# Mutational analysis of a minibinder against a Dietzia RelE/ParE family toxin

The binding site on this type II toxin-antitoxin RelE/ParE family toxin from Dietzia posed a problem of mixed chemistry. Small nonpolar side chains and threonines lay among aspartates and lysines, so a binder had to cover a modest hydrophobic surface while accommodating polar groups and both kinds of charge.

Target sequence: MDVEYATKKLERTCNSSRLLKKEFGAPAGKAVEKRIVQLRTADCMDDLKYVTGKWHEMSGDLKGEWAAHLTPNWRIVVVPVGNDAVQVVRIEDYH

Starting 93-residue minibinder: NEEEEERRRIRREVRRMKRRARIALLVIKYYPKDSPEVKMVREIAEKIESGDNVTDPESLSTLKKLHRRMLRFLDKVLNNDDDDDDDDDDDDQ

Folding the sequences together gives this model.
């Protein structure tokens, strides 16, 4: 899928291994890089069921958003855009 | 002309999957060529990229299965680039 970003800050950060490590630490920063490769090589959201990261569609008020694990406490959240793109919305600490 | 519309849709899907296979080929260049998982990604991705221009739903379904198999091996490649110290805890459970 084509990967888009909700903000220019997210785009700069997610496209820089150095900034990812600085902002989220080495484990979470590395995990972001892996999740983005998964997104770029998948054809649709359902393809993510075949890869690691515990990708899942969120429920309730967040229905339509998808999340994956980066570390025990950190998540990457994305939203599908049409049939062939996905937007990174946020990277957040769950706790 | 619903048949023509479906054939065009299938061609677009095939073209997208070929593009995704090319991305996978670029990614594995940063990994050891002798890795069994790297070899599997390369084999499957080259088969997708060089494959016939399918326009029927059954052939598309087969191609989608190949693509998902490629994703599973690529994911193993990505997870094997770290040593095994990513267990950030000594969970005794």

The binder met the toxin mainly through helices 1 and 3. Each design was made from and compared with the current lead, initially the starting sequence. All structures, and every gain, loss or lack of change in binding, were computed rather than measured.

## Ile23Lys + Leu78Ala

Binder Ile23, in helix 1, rested against target Thr41, while Leu78, in helix 3, covered target Lys34 and Val37. Computed binding went down. Lys23 formed a salt bridge with target Asp2 but left Thr41, and Ala78 reached only Lys34. The new charge pair apparently did not repay the lost nonpolar packing.

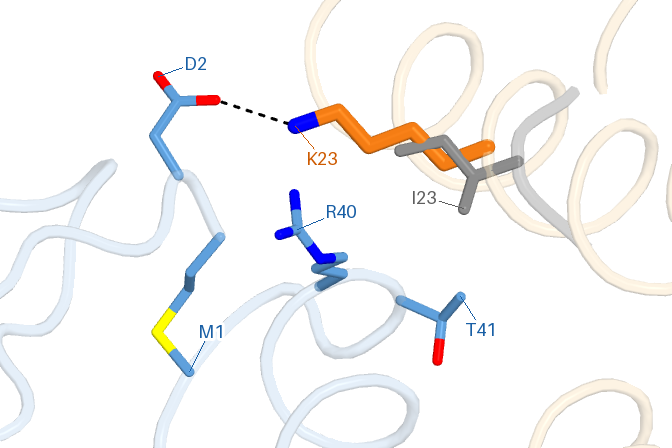
Ile23Lys is shown with the old side chain in gray, the new one in orange, and target Met1, Asp2, Arg40 and Thr41 in blue. Throughout, dashed lines are the polar contacts of just the one model drawn; a bond that most other predictions lack is treated as absent in the text.

## Arg68Phe + Asp75Ser

In helix 3, Arg68 lay against target Tyr50. Binder Asp75 touched target Val51 and hydrogen-bonded to target Gln38 and to the side chain and backbone of Thr52. The calculation strongly disfavored the pair and gave no reliable binding geometry. Serine was probably too short to maintain that network, although Arg68Phe may have contributed.

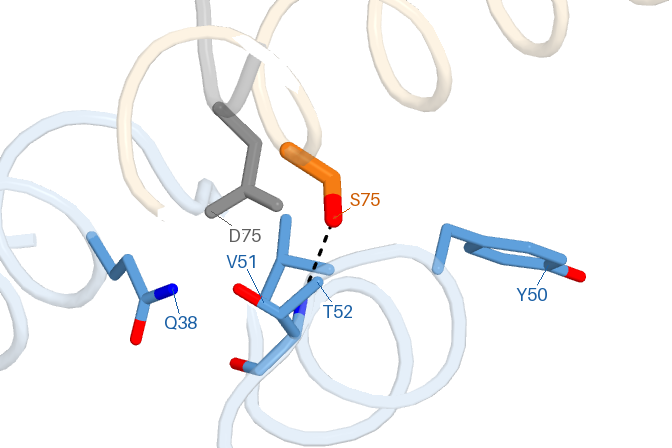
Asp75Ser is shown with target Gln38, Tyr50, Val51 and Thr52.

## Asn79Ser + Asp81Glu

Near the end of helix 3, Asn79 hydrogen-bonded to target Thr52, and Asp81 formed a salt bridge with target Lys34. These mutations lowered computed binding. Ser79 only grazed Lys34, Glu81 had no stable partner, and binder Asp82 also lost its bridge to Lys34. Losing these polar links together plausibly loosened the helix end.

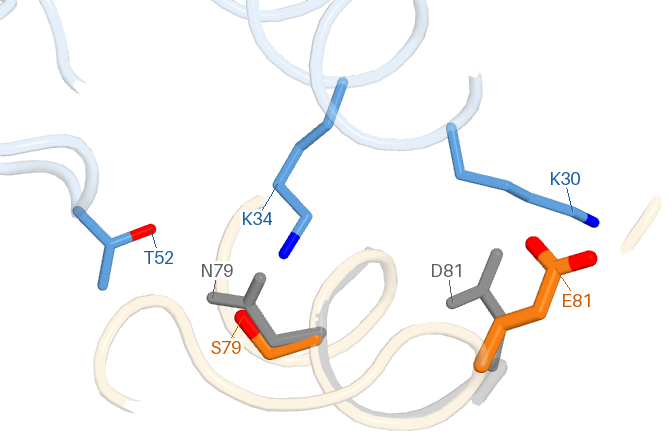
Asn79Ser + Asp81Glu appear beside target Lys30, Lys34 and Thr52.

## Arg20Gln + Ile23Val

Arg20, in helix 1, contacted target Met1 and Thr41 and paired with target Asp2; binder Ile23 also touched Thr41. Computed binding went up, and this design became the current lead.

Gln20 retained the Thr41 contact and hydrogen-bonded to target Asp43 and the backbone of Ala42, while Val23 fitted against target Arg40 and Thr41. New hydrogen bonds also joined binder Arg68 to target Tyr50 and the binder's Leu78 backbone to target Lys34. A neutral amide, able to donate and accept hydrogen bonds, may have suited this patch better than the longer arginine, but neither mutation was tested alone.

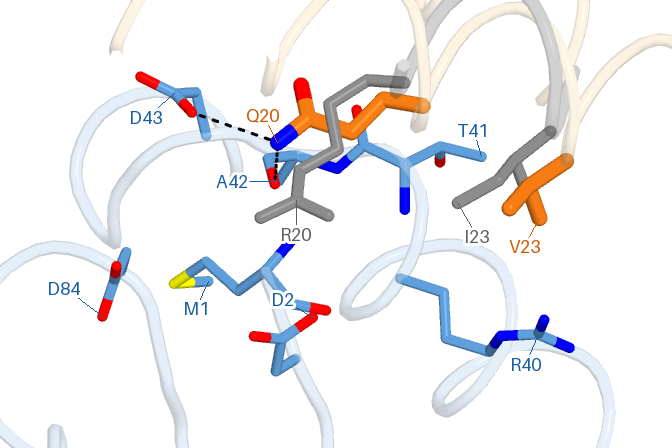
Arg20Gln + Ile23Val are shown with target Met1, Asp2, Arg40, Thr41, Ala42 and Asp43.

## Arg68Val + Asp75Met

Binder Arg68 now hydrogen-bonded to target Tyr50, and Asp75 still linked target Gln38 and Thr52. Computed binding fell sharply, and the binder could not be placed with confidence. Neither nonpolar replacement could readily reproduce those hydrogen bonds, a likely cause of the drop.

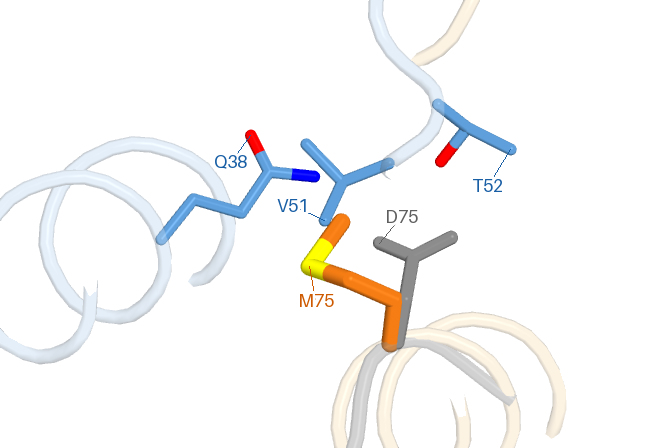
Asp75Met is overlaid on the earlier design's pose beside target Gln38, Val51 and Thr52.

## Glu13Leu + Arg72Pro

Glu13, in helix 1, sat near the like charge of target Asp43, and Arg72, in helix 3, leaned on target Tyr50. This combination was heavily disfavored, leaving the arrangement of the complex uncertain. Proline lacks a backbone amide hydrogen and probably disrupted helix 3, outweighing any relief of charge repulsion.

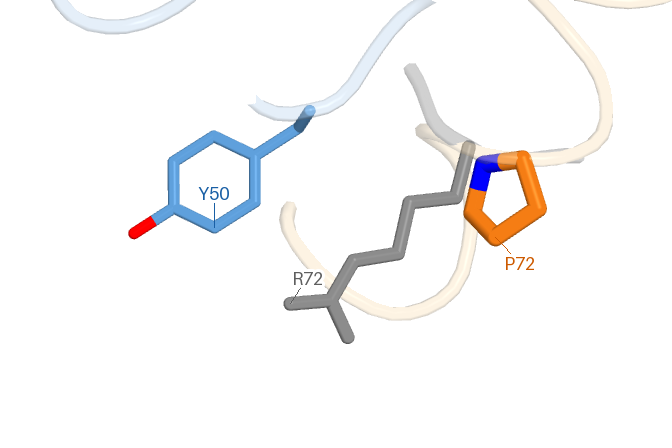
Arg72Pro is superimposed on the earlier design's pose next to target Tyr50.

## Glu13Lys + Arg16Val

Binder Glu13 faced target Asp43, while Arg16, a helical turn away, formed a salt bridge with that aspartate and touched target Asp84. A large decrease in computed binding followed. Lys13 paired with Asp43, but Val16 scarcely reached either aspartate, the binder shifted, and its Gln20 lost the hydrogen bond to Asp43. A positive charge at position 13 seemed unable to substitute for the reach and packing of Arg16.

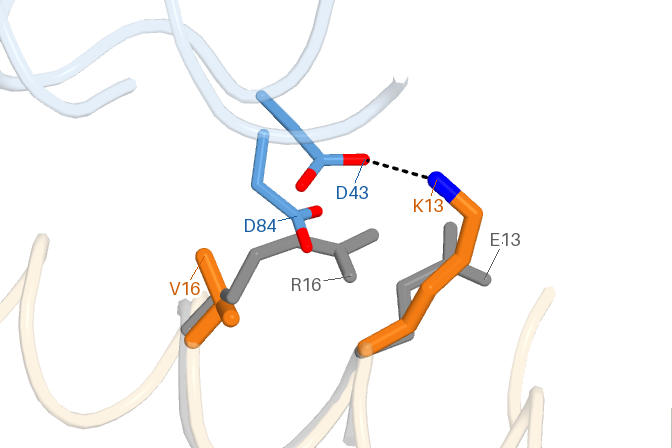
Glu13Lys + Arg16Val appear with target Asp43 and Asp84.

## Met17Arg + Asp84Gly

Met17, in helix 1, only brushed target Asp43, and the binder's own Asp84, in a loop, had no persistent target contact. The calculation favored this design, which became the current lead and retained Arg20Gln + Ile23Val.

Arg17 formed salt bridges with target Asp43 and Asp47, whereas Gly84 remained unengaged. Binder His67 lost contact with target Ala42, and binder Arg68 lost its hydrogen bond to target Tyr50. Added positive charge at the acidic patch was the likeliest explanation for the gain, though an effect of the glycine could not be excluded.

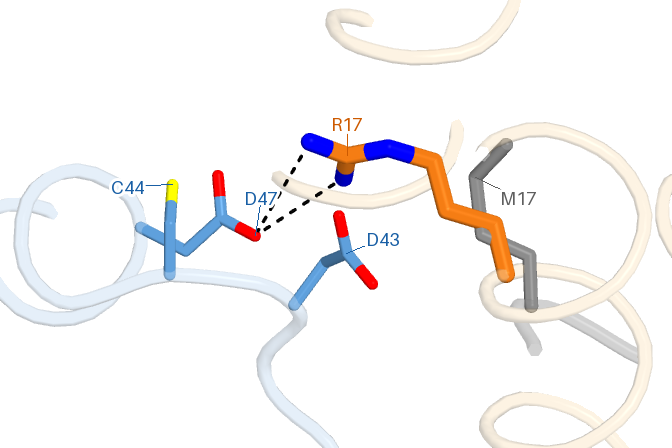
Met17Arg is shown with target Asp43, Cys44 and Asp47.

## Leu71Tyr + Asp75Ala

In helix 3, Leu71 nestled against target Thr41, Ala42 and Asp47, and Asp75 bonded to target Gln38 and Thr52. Computed binding dropped steeply, with no dependable model of the complex. Alanine removed the hydrogen-bonding carboxylate, and tyrosine may have been too bulky for the leucine's space.

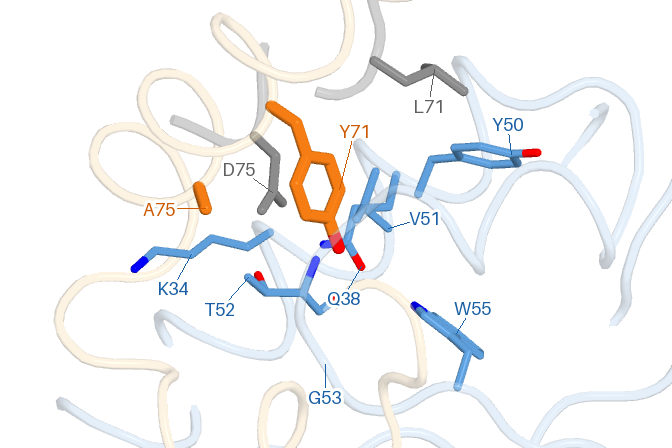
Leu71Tyr + Asp75Ala are overlaid on the earlier design's pose near target Gln38, Tyr50, Val51 and Thr52.

## His67Gln + Leu78Glu

His67, in helix 3, hydrogen-bonded to the backbone of target Thr41, and Leu78 covered target Lys34 and Val37. The pair was strongly disfavored, and its contacts could not be assigned. Placing a carboxylate against valine was probably costly despite the nearby lysine, and glutamine may not have preserved the histidine's bond.

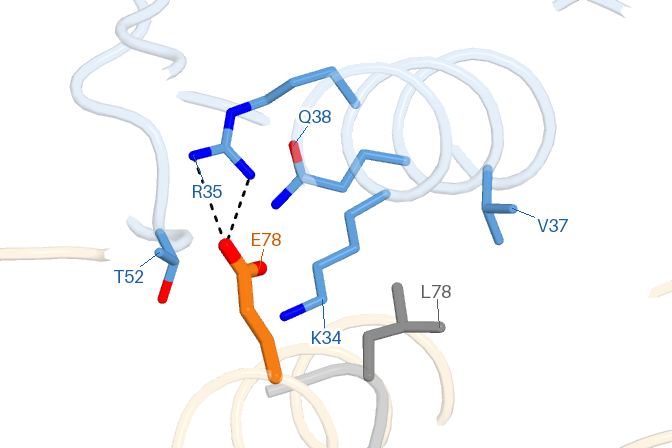
Leu78Glu appears among target Lys34, Arg35, Val37, Gln38 and Thr52.

## Glu13Ile + Asp81Glu

Binder Glu13 remained close to target Asp43, and Asp81 paired with target Lys34. Computed binding was essentially unchanged, so the current lead was kept. Ile13 made only glancing contact with Asp43, and Glu81 bridged to target Lys30 instead. This suggested that the repulsion at position 13 was minor and that either lysine could serve position 81.

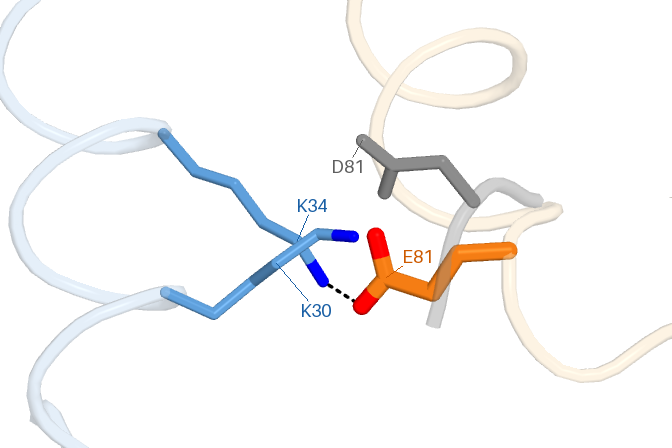
Asp81Glu is shown with target Lys30 and Lys34.

## Arg72Leu + Leu78Glu

Binder Arg72 contacted target Tyr50, while Leu78 lay over target Lys34 and Val37. Computed binding went down markedly, and no well-defined complex emerged. A second large loss involving Glu78 pointed to a poor match between charge and the Val37 surface, although both designs carried another mutation.

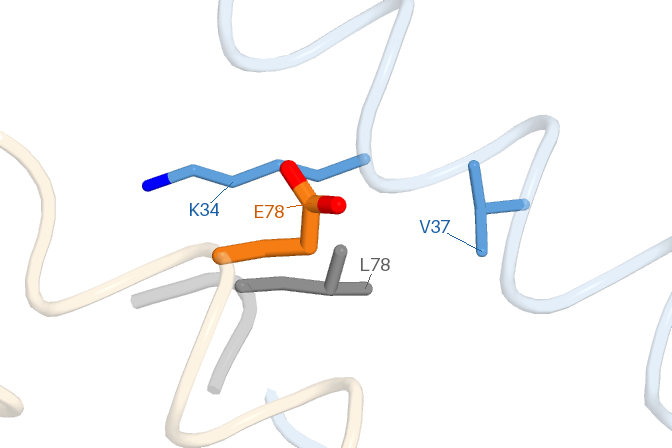
Leu78Glu is drawn beside target Lys34 and Val37.

## Leu71Ile + Asp81Glu

Binder Leu71 touched target Thr41, Ala42 and Asp47, and Asp81 bridged to target Lys34. The calculation showed no clear preference, and the current lead stayed. Ile71 kept Thr41 and Asp47 and exchanged Ala42 for target Val51. Glu81 only skimmed target Lys30, and binder Arg72 lost contact with target Tyr50. An aliphatic residue of equal size appeared adequate at 71, and the salt bridge at 81 seemed dispensable.

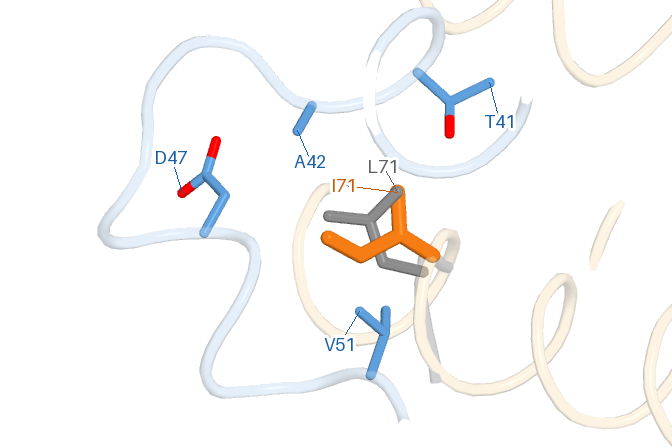
Leu71Ile is shown with target Thr41, Ala42, Asp47 and Val51.

## Ala24Ile + Asp75Val

Ala24, in helix 1, made marginal contact with target Thr41, while binder Asp75 bonded to target Gln38 and Thr52. These mutations greatly reduced computed binding and left the binder's position unresolved. Valine could not supply the aspartate's hydrogen bonds, and isoleucine may have crowded position 24.

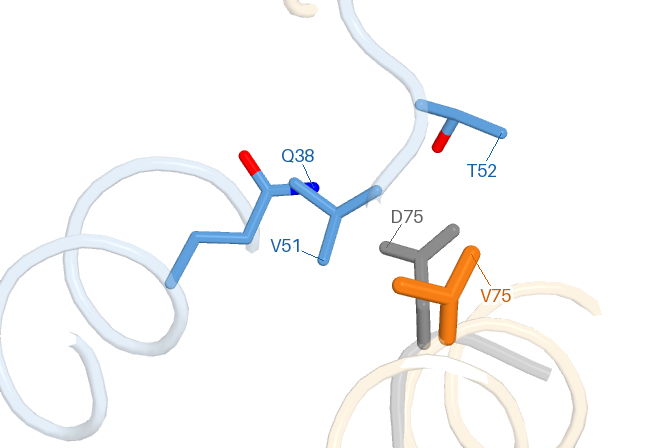
Asp75Val is placed on the earlier design's pose with target Gln38, Val51 and Thr52.

## Asp75Glu + Leu78Gln

On successive turns of helix 3, Asp75 engaged target Gln38, Val51 and Thr52, and Leu78 met target Lys34 and Val37. The calculation strongly disfavored the design and found no convincing placement. Keeping the negative charge was not enough here: glutamate may have been too long, glutamine too polar, or both.

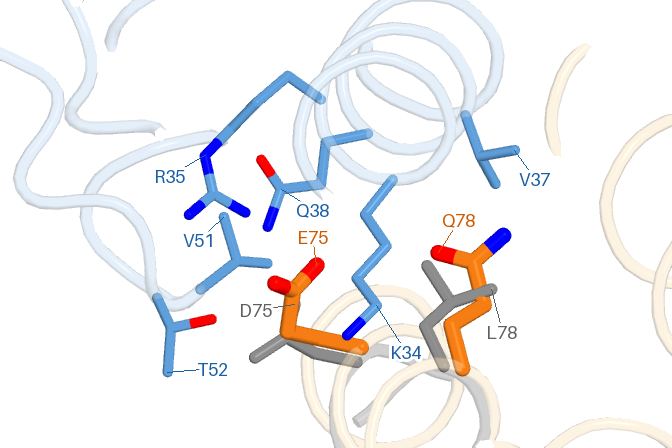
Asp75Glu + Leu78Gln are overlaid on the earlier design's pose near target Lys34, Val37, Gln38 and Thr52.

## Leu74Ala + Leu78Tyr

These helix 3 leucines contacted the target at Thr41 (Leu74) and at Lys34 and Val37 (Leu78). Computed binding fell substantially. The binder moved, Ala74 had no lasting contact, and Tyr78 retained only Val37. Shrinking one side chain while enlarging the next probably spoiled the fit of the helix face.

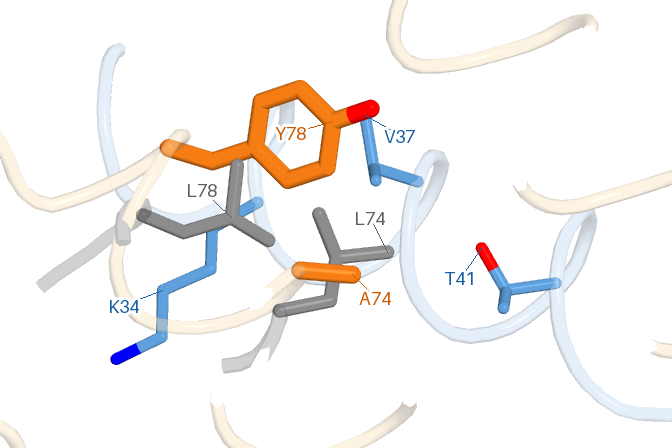
Leu74Ala + Leu78Tyr appear with target Lys34, Val37 and Thr41.

## His67Trp + Asn79Gln

Binder His67 and Asn79 hydrogen-bonded to the target's Thr41 backbone and Thr52, respectively. The replacements were heavily disfavored, and the modelled interface was too uncertain to interpret. Both could still donate hydrogen bonds, but their greater size may have misplaced the donors.

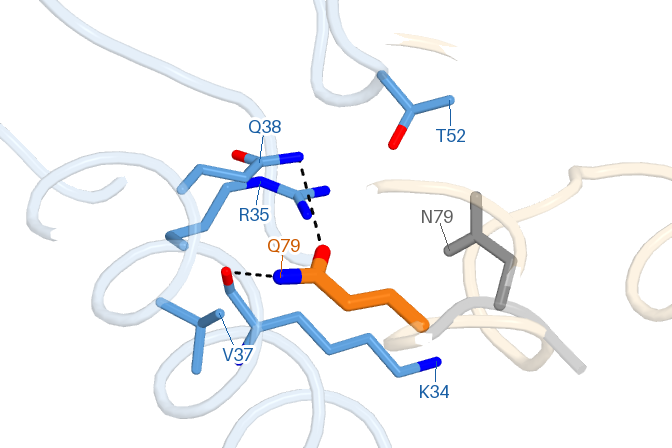
Asn79Gln is shown among target Lys34, Arg35, Val37, Gln38 and Thr52.

## Ala24Asn + Asp83Glu

Binder Ala24 lay just within reach of target Thr41, and binder loop residue Asp83 had no consistent partner. Computed binding went far down, without a trustworthy geometry. The original contacts did not explain this, although position 24 may have had room only for a small residue.

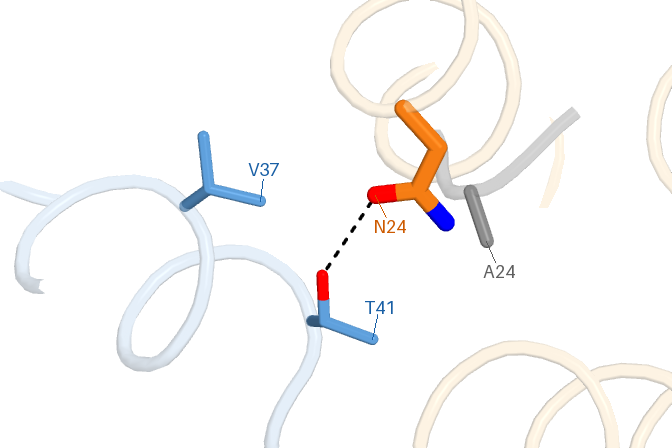
Ala24Asn is drawn with target Val37 and Thr41.

## Asp75Phe + Asp83Asn

Binder Asp75 held its hydrogen bonds to target Gln38 and Thr52, whereas binder Asp83 made no sustained contact. The calculation disfavored this pair by a wide margin. Phe75 touched only target Val51, and the binder shifted, separating its Arg17 from target Asp47 and removing Arg16's packing against target Asp43. Losing the polar anchor on helix 3 apparently disturbed helix 1 as well.

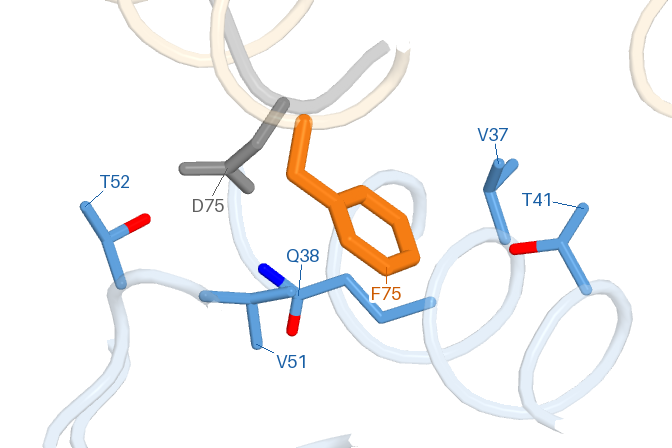
Asp75Phe is shown with target Val37, Gln38, Thr41, Val51 and Thr52.

## Met17Arg + Arg20Gln + Ile23Val + Asp84Gly

The best design overall carried these four mutations. Its computed binding was far above that of the starting design, and its interface was predicted with confidence.

Final sequence: NEEEEERRRIRREVRRRKRQARVALLVIKYYPKDSPEVKMVREIAEKIESGDNVTDPESLSTLKKLHRRMLRFLDKVLNNDDDGDDDDDDDDQ

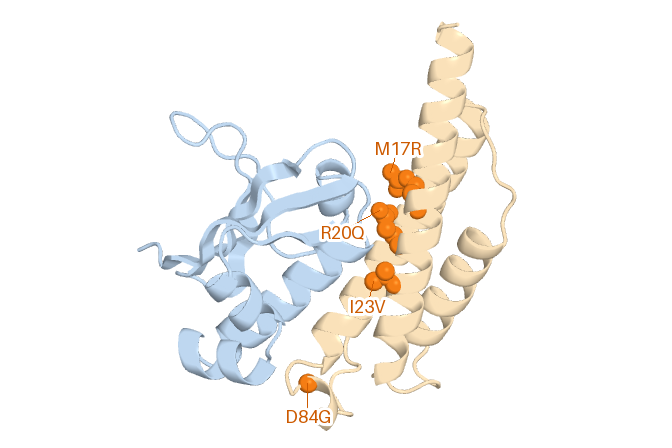
The final complex is shown with the target in pale blue, the binder in pale orange, and side chains that differ from the start as orange spheres.

On binder helix 1, the predictions favored arginines at 16 and 17 facing the acidic patch around target Asp43, with Arg17 also reaching target Asp47. They favored glutamine at 20, bonding to target Asp43 and the Ala42 backbone, together with valine at 23 against target Thr41. Binder Val27 covered target Val37 but was never varied.

On helix 3, the favored designs kept Asp75 bonded to target Gln38 and Thr52; every design that replaced it lost heavily in computed binding. Binder His67 and Asn79 supplied flanking hydrogen bonds, and Arg68 and Arg72 lay against target Tyr50, with Arg68 also bridging to target Asp47. Aliphatic residues completed this face: leucine or isoleucine at 71, and leucines at 74 and 78, over target Thr41 and Val37. Binder Asp81 and Asp82 paired with target Lys34, although position 81, like 13, tolerated some change.

Because mutations came in pairs, individual preferences remained inferences. Within that limit, the predictions argued against replacing binder Asp75 or Arg16, making position 78 polar, smaller or aromatic, enlarging Ala24, or introducing proline into helix 3. They favored a compact aliphatic center, precisely sized hydrogen-bonding groups, and arginines placed to reach the target's aspartates.